Student: What are we working with?

Tutor: The target is a carboxypeptidase regulatory-like domain-containing protein from Singulisphaera: MKALVSWYDHRGFVLVSALVLVTISGCGGRDKDELPAVAAAGKVTYKGSPVSKGTMYFLPDKGRPSTGIIKDGSFTLTTYTDGDGAVAGKHQVGVLVTEEVPTKGGDFVPKYLIPEKYSQPENSGIAIDIPPAGNTNIQIDIK

The starting minibinder is: DFYGLLQLVKEMAKELGTEVPEDVLDEVLKVLEKLQNSDKPETVEFKDGDRTFWIILPRISPGRFAIMIFVRN

No measurements enter this discussion; every structure and outcome is predicted.

Student: Where does the binder sit?

Tutor: Its third strand pairs with the target's backbone from Lys2 to Tyr8, and its first helix covers that stretch. Its other strands lie over target Tyr57 and Arg64 to Thr67. Each trial mutates the working design, the best binder so far.

Student: Does Gly4 to Pro with Phe70 to Ala give better predicted affinity than the start?

Tutor: No, about equal, so the start remains the working design. Position 4, in the first helix, only grazes target Tyr8 either way. In the third strand, Ala70 touches target Met1 instead of Ala3 and Leu59, suggesting the large ring is dispensable.

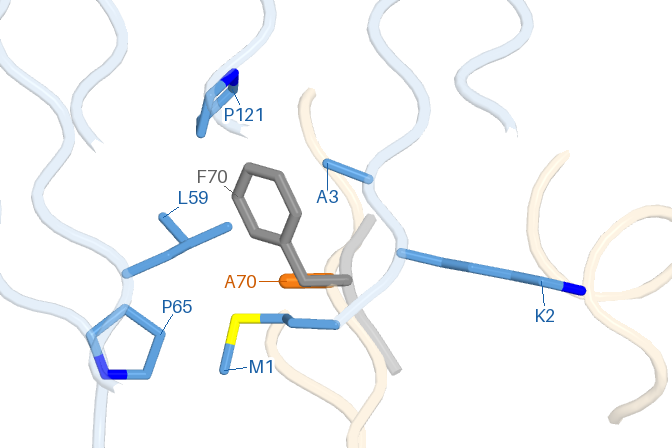
Phe70 to Ala near target Met1, Ala3 and Leu59, with the old side chain gray, the new one orange and target residues blue. Throughout, dashed lines are the polar contacts of just the one model drawn; the text follows the consensus of the predictions, so the two can differ.

Student: Is Thr43 to Ala with Ile60 to Met predicted to strengthen or weaken binding?

Tutor: To weaken it, so both are dropped. Ala43, in the first strand, keeps the backbone hydrogen bond to target Arg64 but loses threonine's packing against it. Met60 rests on target Trp7 as isoleucine does. The lost packing may matter, but either mutation could be responsible.

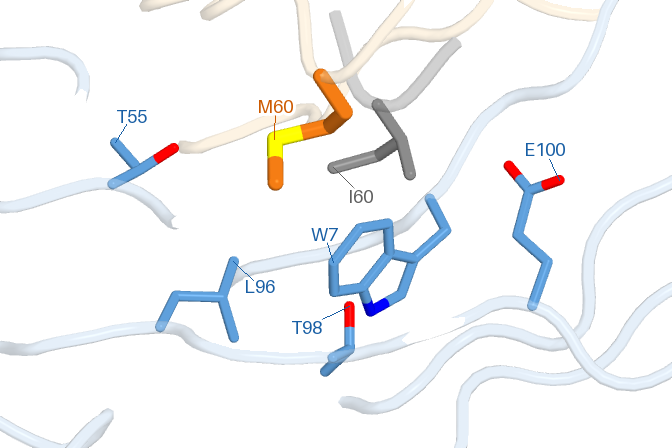
Ile60 to Met near target Trp7, Leu96 and Thr98.

Student: Do Leu16 to Phe and Arg64 to Ser push predicted affinity up or down?

Tutor: Neither, it seems, and neither is kept. The binder's Arg64 forms salt bridges with target Asp9 and Glu100; serine manages only a hydrogen bond to Glu100. Phe16, in the first helix, adds packing on target Ala3 and Leu19, which might compensate.

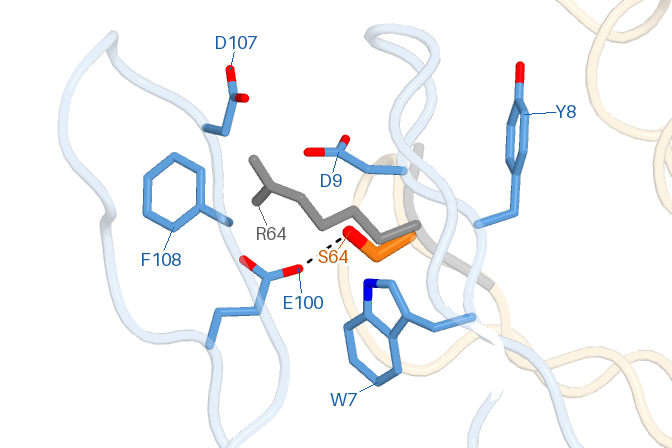
Arg64 to Ser near target Asp9, Glu100 and Phe108.

Student: Your call on Asp1 to Gln with Gly4 to Leu: keep, cut or indifferent?

Tutor: Indifferent; predicted binding is flat, and the working design stands. The terminal residue's hydrogen bond to target Tyr8 uses backbone, so it survives the swap. Leu4 reaches target Gly12 without evident benefit.

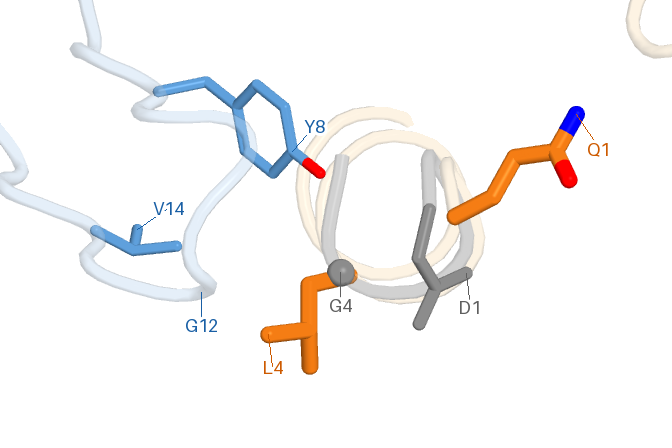
Asp1 to Gln and Gly4 to Leu near target Tyr8, Gly12 and Val14.

Student: Does Gly63 to Met with Asn73 to Phe improve predicted affinity?

Tutor: No, it is about equal, so we leave both. Loop position 63 bonds to target His10 through its backbone either way. At the chain's end, Phe73 merely brushes target Thr23 and Ser25, as asparagine does.

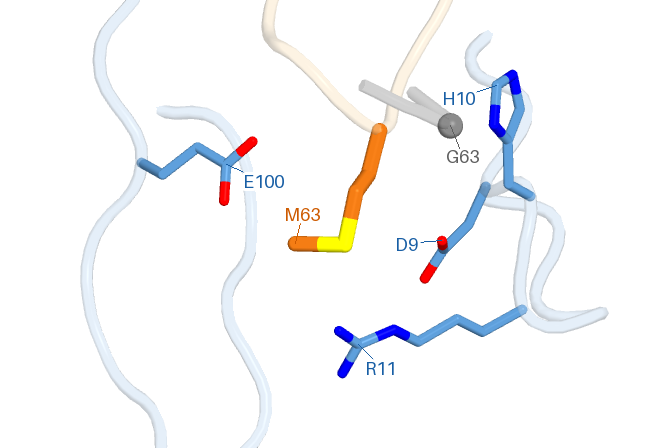
Gly63 to Met near target Asp9, His10 and Arg11.

Student: Is Pro41 to Tyr with Ser61 to Ala expected to strengthen or weaken binding?

Tutor: To weaken it, and both go. Loop residue Tyr41 still packs on target Thr67 and Ile69 and adds hydrogen bonds to Thr67 and Gly68. Ala61, lacking a hydroxyl, loses the bond to target Glu100. That loss, or giving up proline's rigidity, may outweigh the gains.

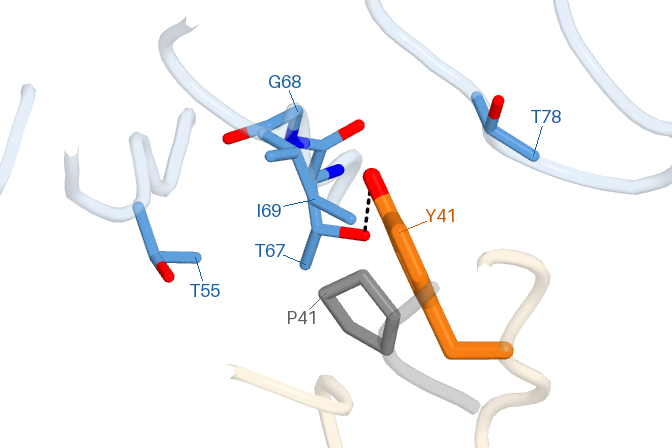
Pro41 to Tyr near target Thr67, Gly68 and Ile69.

Student: Which way do Phe2 to Ile and Ala66 to Pro move predicted affinity?

Tutor: Neither way, so they aren't adopted. Ile2 loses a faint touch on target Tyr8. Pro66, in the third strand, sits more snugly against target Trp7 and Leu96, but the binder shifts and loses its polar links to target Glu100, perhaps cancelling any gain.

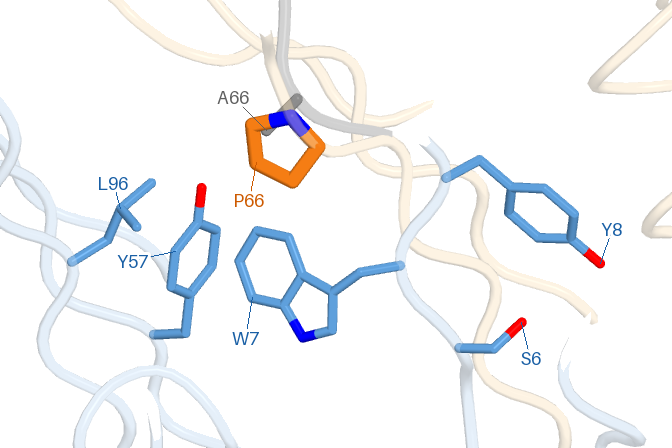
Ala66 to Pro near target Ser6, Trp7 and Leu96.

Student: Keep, cut or indifferent on Glu45 to Tyr with Ile69 to Ala?

Tutor: Cut; predicted binding worsens. Uncharged Tyr45 cannot form glutamate's salt bridge to target Arg64, and as the binder shifts, its Thr43 lets go of that arginine too. Ala69 still pairs with target Leu4, though alanine favors strands less than isoleucine does, so both may contribute.

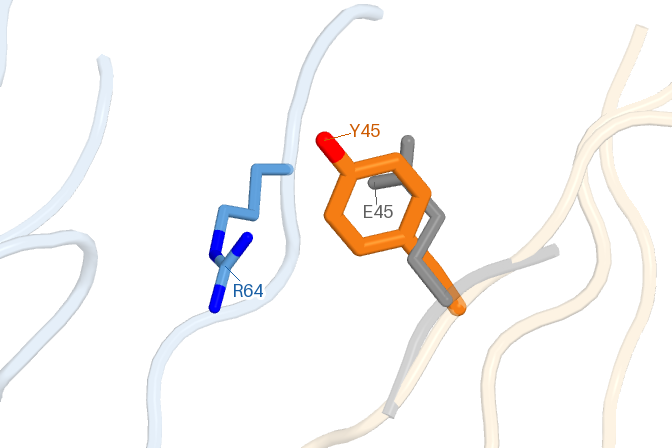
Glu45 to Tyr near target Arg64.

Student: Does Met68 to Ile with Phe70 to Val give better predicted affinity?

Tutor: Yes, and this becomes the working design. Ile68 packs on target Val5 and Tyr57 as methionine does, while Val70 keeps target Leu59 and trades Ala3 for Met1. The contacts explain little. Both new residues are beta-branched, which may steady the third strand.

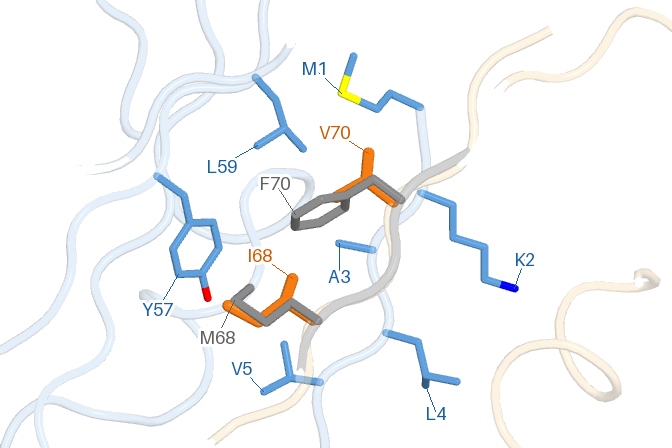
Met68 to Ile and Phe70 to Val near target Met1, Val5, Tyr57 and Leu59.

Student: Is Glu33 to Arg with Ile68 to Phe predicted to strengthen or weaken binding?

Tutor: To weaken it, so neither stays. Position 33, in the second helix, has no stable target contact either way. Phe68 spreads beyond target Val5 and Tyr57 to Ala3, Leu59 and Pro121. The ring may crowd the site, or the charge reversal may hurt; touching more is no guarantee.

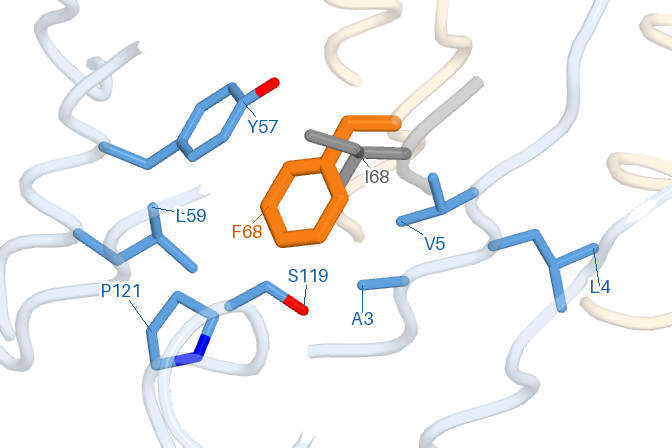
Ile68 to Phe near target Val5, Tyr57, Leu59 and Pro121.

Student: What is your view of Phe65 to Asp with Ala66 to His: predicted affinity up or down?

Tutor: Up, and both join the working design. The binder repositions. Third-strand position 65 exchanges backbone pairing with target Tyr8 for a hydrogen bond and packing with target His10. His66 extends alanine's contact with target Trp7 to Leu96, plausibly filling space, though the credit can't be divided.

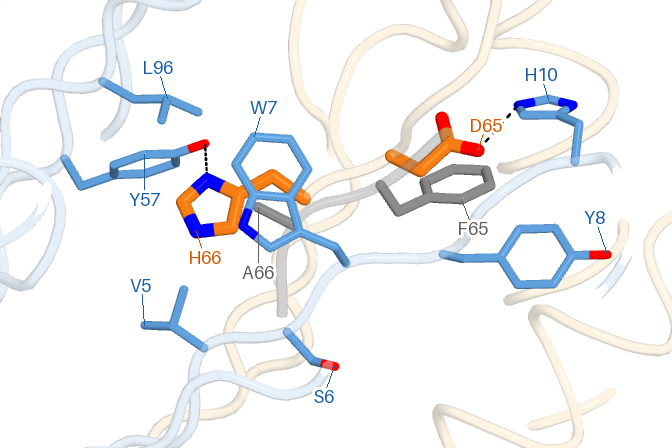
Phe65 to Asp and Ala66 to His near target Trp7, Tyr8, His10 and Leu96.

Student: What's the call on Pro41 to Thr with Ile60 to Thr?

Tutor: Cut; computed binding worsens. Thr41 hydrogen-bonds to target Thr67 instead of packing on it, and position 60 has no lasting target contact before or after. The binder moves, breaking its Glu45 salt bridge to target Arg64. Proline may hold this loop in shape, although both of its replacements come with a second mutation.

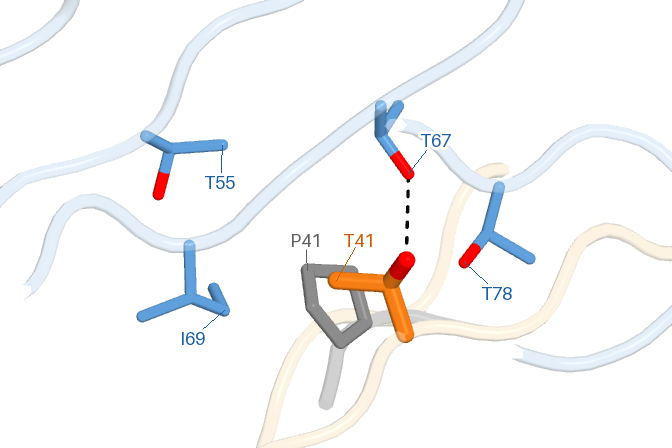
Pro41 to Thr near target Thr67 and Ile69.

Student: Does Asp39 to Thr with Arg72 to Asn give better predicted affinity?

Tutor: No, far poorer, and both are discarded. Neutral Thr39 loses the loop's salt bridge to target Lys71. Near the third strand's end, Arg72 hydrogen-bonds to the backbone of target Pro60 and Asp61, whereas the shorter asparagine only skims that loop. Either loss could dominate.

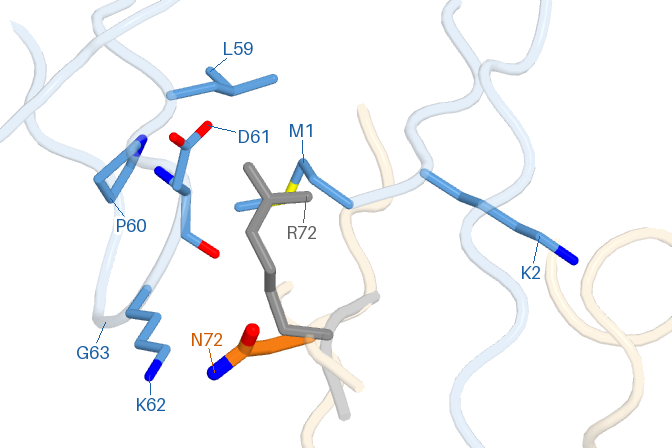
Arg72 to Asn near target Pro60, Asp61 and Lys62.

Student: Is Thr43 to Glu expected to strengthen or weaken binding?

Tutor: To weaken it greatly, so threonine stays. Glutamate gains a salt bridge to target Arg64 but gives up the backbone hydrogen bond and packing there. The binder shifts, and its Ile56 and Val70 leave target Pro65. Close fit seems more valuable here than charge, consistent with the alanine variant.

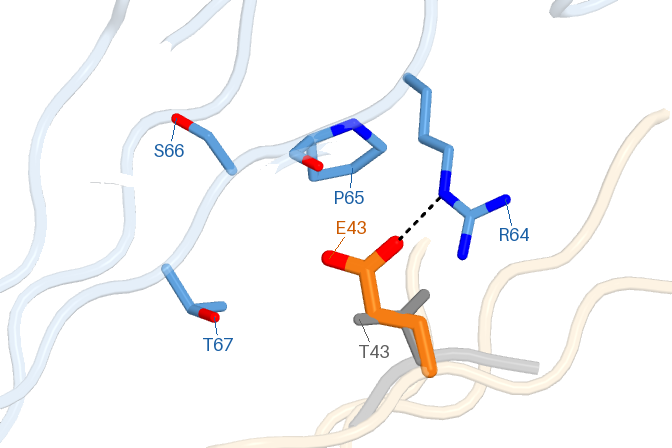
Thr43 to Glu near target Arg64, Pro65 and Thr67.

Student: Does Pro58 to Lys push predicted affinity up or down?

Tutor: Up, so Lys58 enters the working design. At this stage the second-strand proline has no persistent target contact, while lysine's long side chain lies against target Thr55. No salt bridge appears, so reach may be the benefit, along with restoring a backbone NH to the strand.

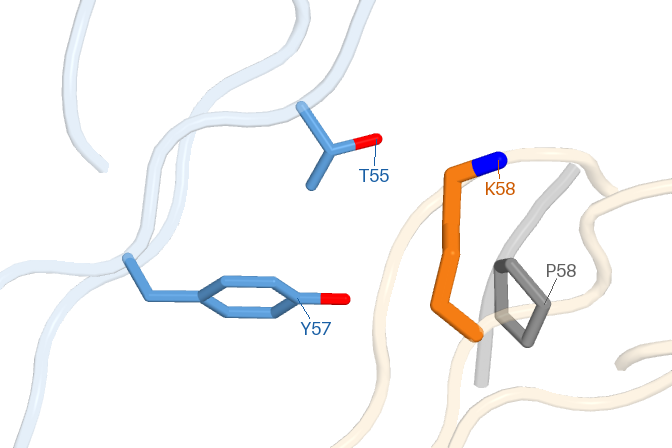
Pro58 to Lys near target Thr55 and Tyr57.

Student: And Val71 to Ile: keep, cut or indifferent?

Tutor: Cut; predicted binding is far worse. Val71 pairs with target Lys2, but Ile71 pairs with target Leu4. The strand slips by two residues, taking binder Ile69 to target Ser6 and binder Ile67 to target Tyr8, and contacts with target His10 are lost. The slip probably causes the drop, though why one extra carbon triggers it is unclear.

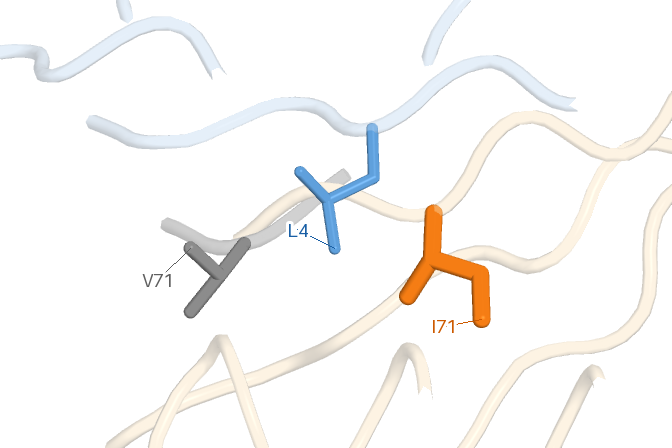
Val71 to Ile near target Leu4, with the old binder laid onto the new pose.

Student: Does Gly4 to Pro with Ile67 to Val improve predicted affinity?

Tutor: Yes, and both pass into the working design. Pro4 now rests on target Tyr8, which glycine only brushes. Val67 keeps the backbone pairing with target Ser6, and binder Leu8 gains packing there, although Asp65 loses its bond to target His10. The smaller valine may let the helix settle closer. Pro4 brings no gain in the first trial, so any benefit it has seems to depend on context.

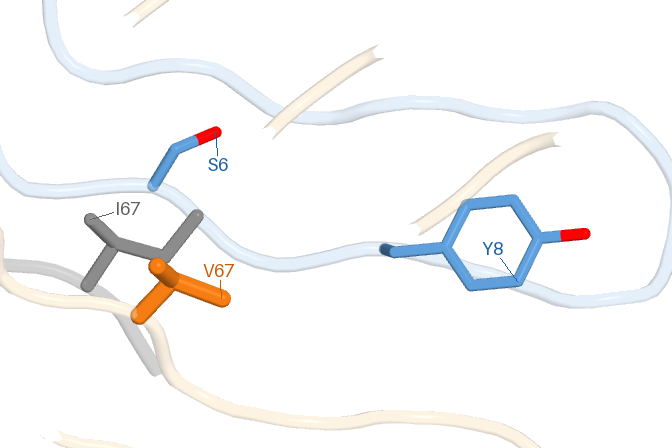
Ile67 to Val near target Ser6 and Tyr8.

Student: Is Arg64 to Ser with Val70 to Ile predicted to strengthen or weaken binding?

Tutor: To weaken it, so both are rejected. Ser64 bonds to the target's Tyr8 backbone and still touches Pro110, but loses arginine's salt bridge to target Asp9, backbone bond to Phe108, and packing on Trp7 and Val109. Ile70 touches target Leu59 and Pro65 just as valine does. Serine is the likelier cause, though it is tolerated earlier alongside Phe16.

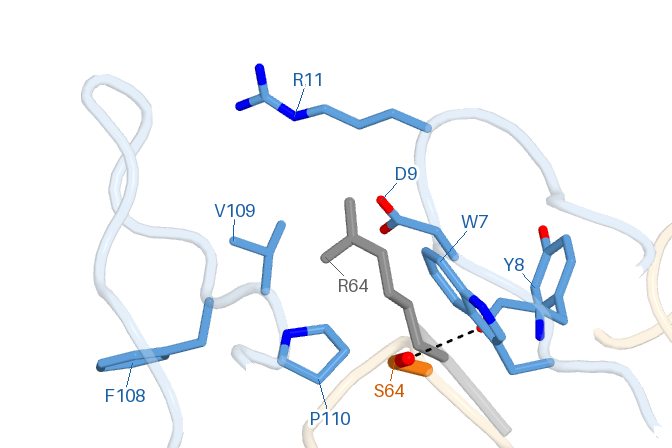
Arg64 to Ser near target Trp7, Asp9, Phe108 and Pro110.

Student: Which design is best overall?

Tutor: The one carrying Pro4, Lys58, Asp65, His66, Val67, Ile68 and Val70. Its interface is confidently modelled, and it is predicted to bind far better than the start: DFYPLLQLVKEMAKELGTEVPEDVLDEVLKVLEKLQNSDKPETVEFKDGDRTFWIILKRISPGRDHVIIVVRN

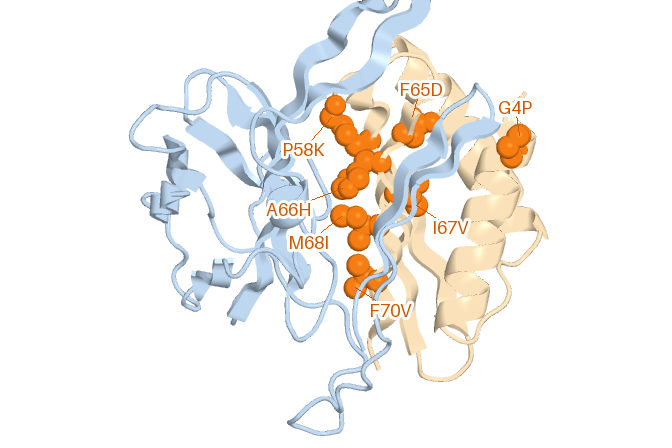
The final complex, with the target pale blue, the binder pale orange and side chains that differ from the start as orange spheres.

Student: What does this target want from a binder?

Tutor: The predictions favor a strand held in register, with binder Asp65, Val67 and Ile69 pairing with target Tyr8, Ser6 and Leu4, and valine retained at 71. They favor compact, branched side chains at 68 and 70, over target Val5, Tyr57 and Leu59, and histidine at 66, which finally packs on target Leu96 and hydrogen-bonds to Tyr57. Binder Leu5, Leu8, Met12 and Leu16 provide a nonpolar cover for the target strand.

Around that core, they favor Thr43 and an acidic residue 45 at target Arg64, a long Lys58 over target Thr55, Pro41 on target Thr67, and Asp39 near a target lysine. Binder Arg64 suits target Asp9, and Arg72 suits the backbone of target Pro60 and Asp61. Many of these preferences rest on paired mutations. The clearest things to avoid are glutamate at 43, isoleucine at 71, and removing Asp39 and Arg72 together.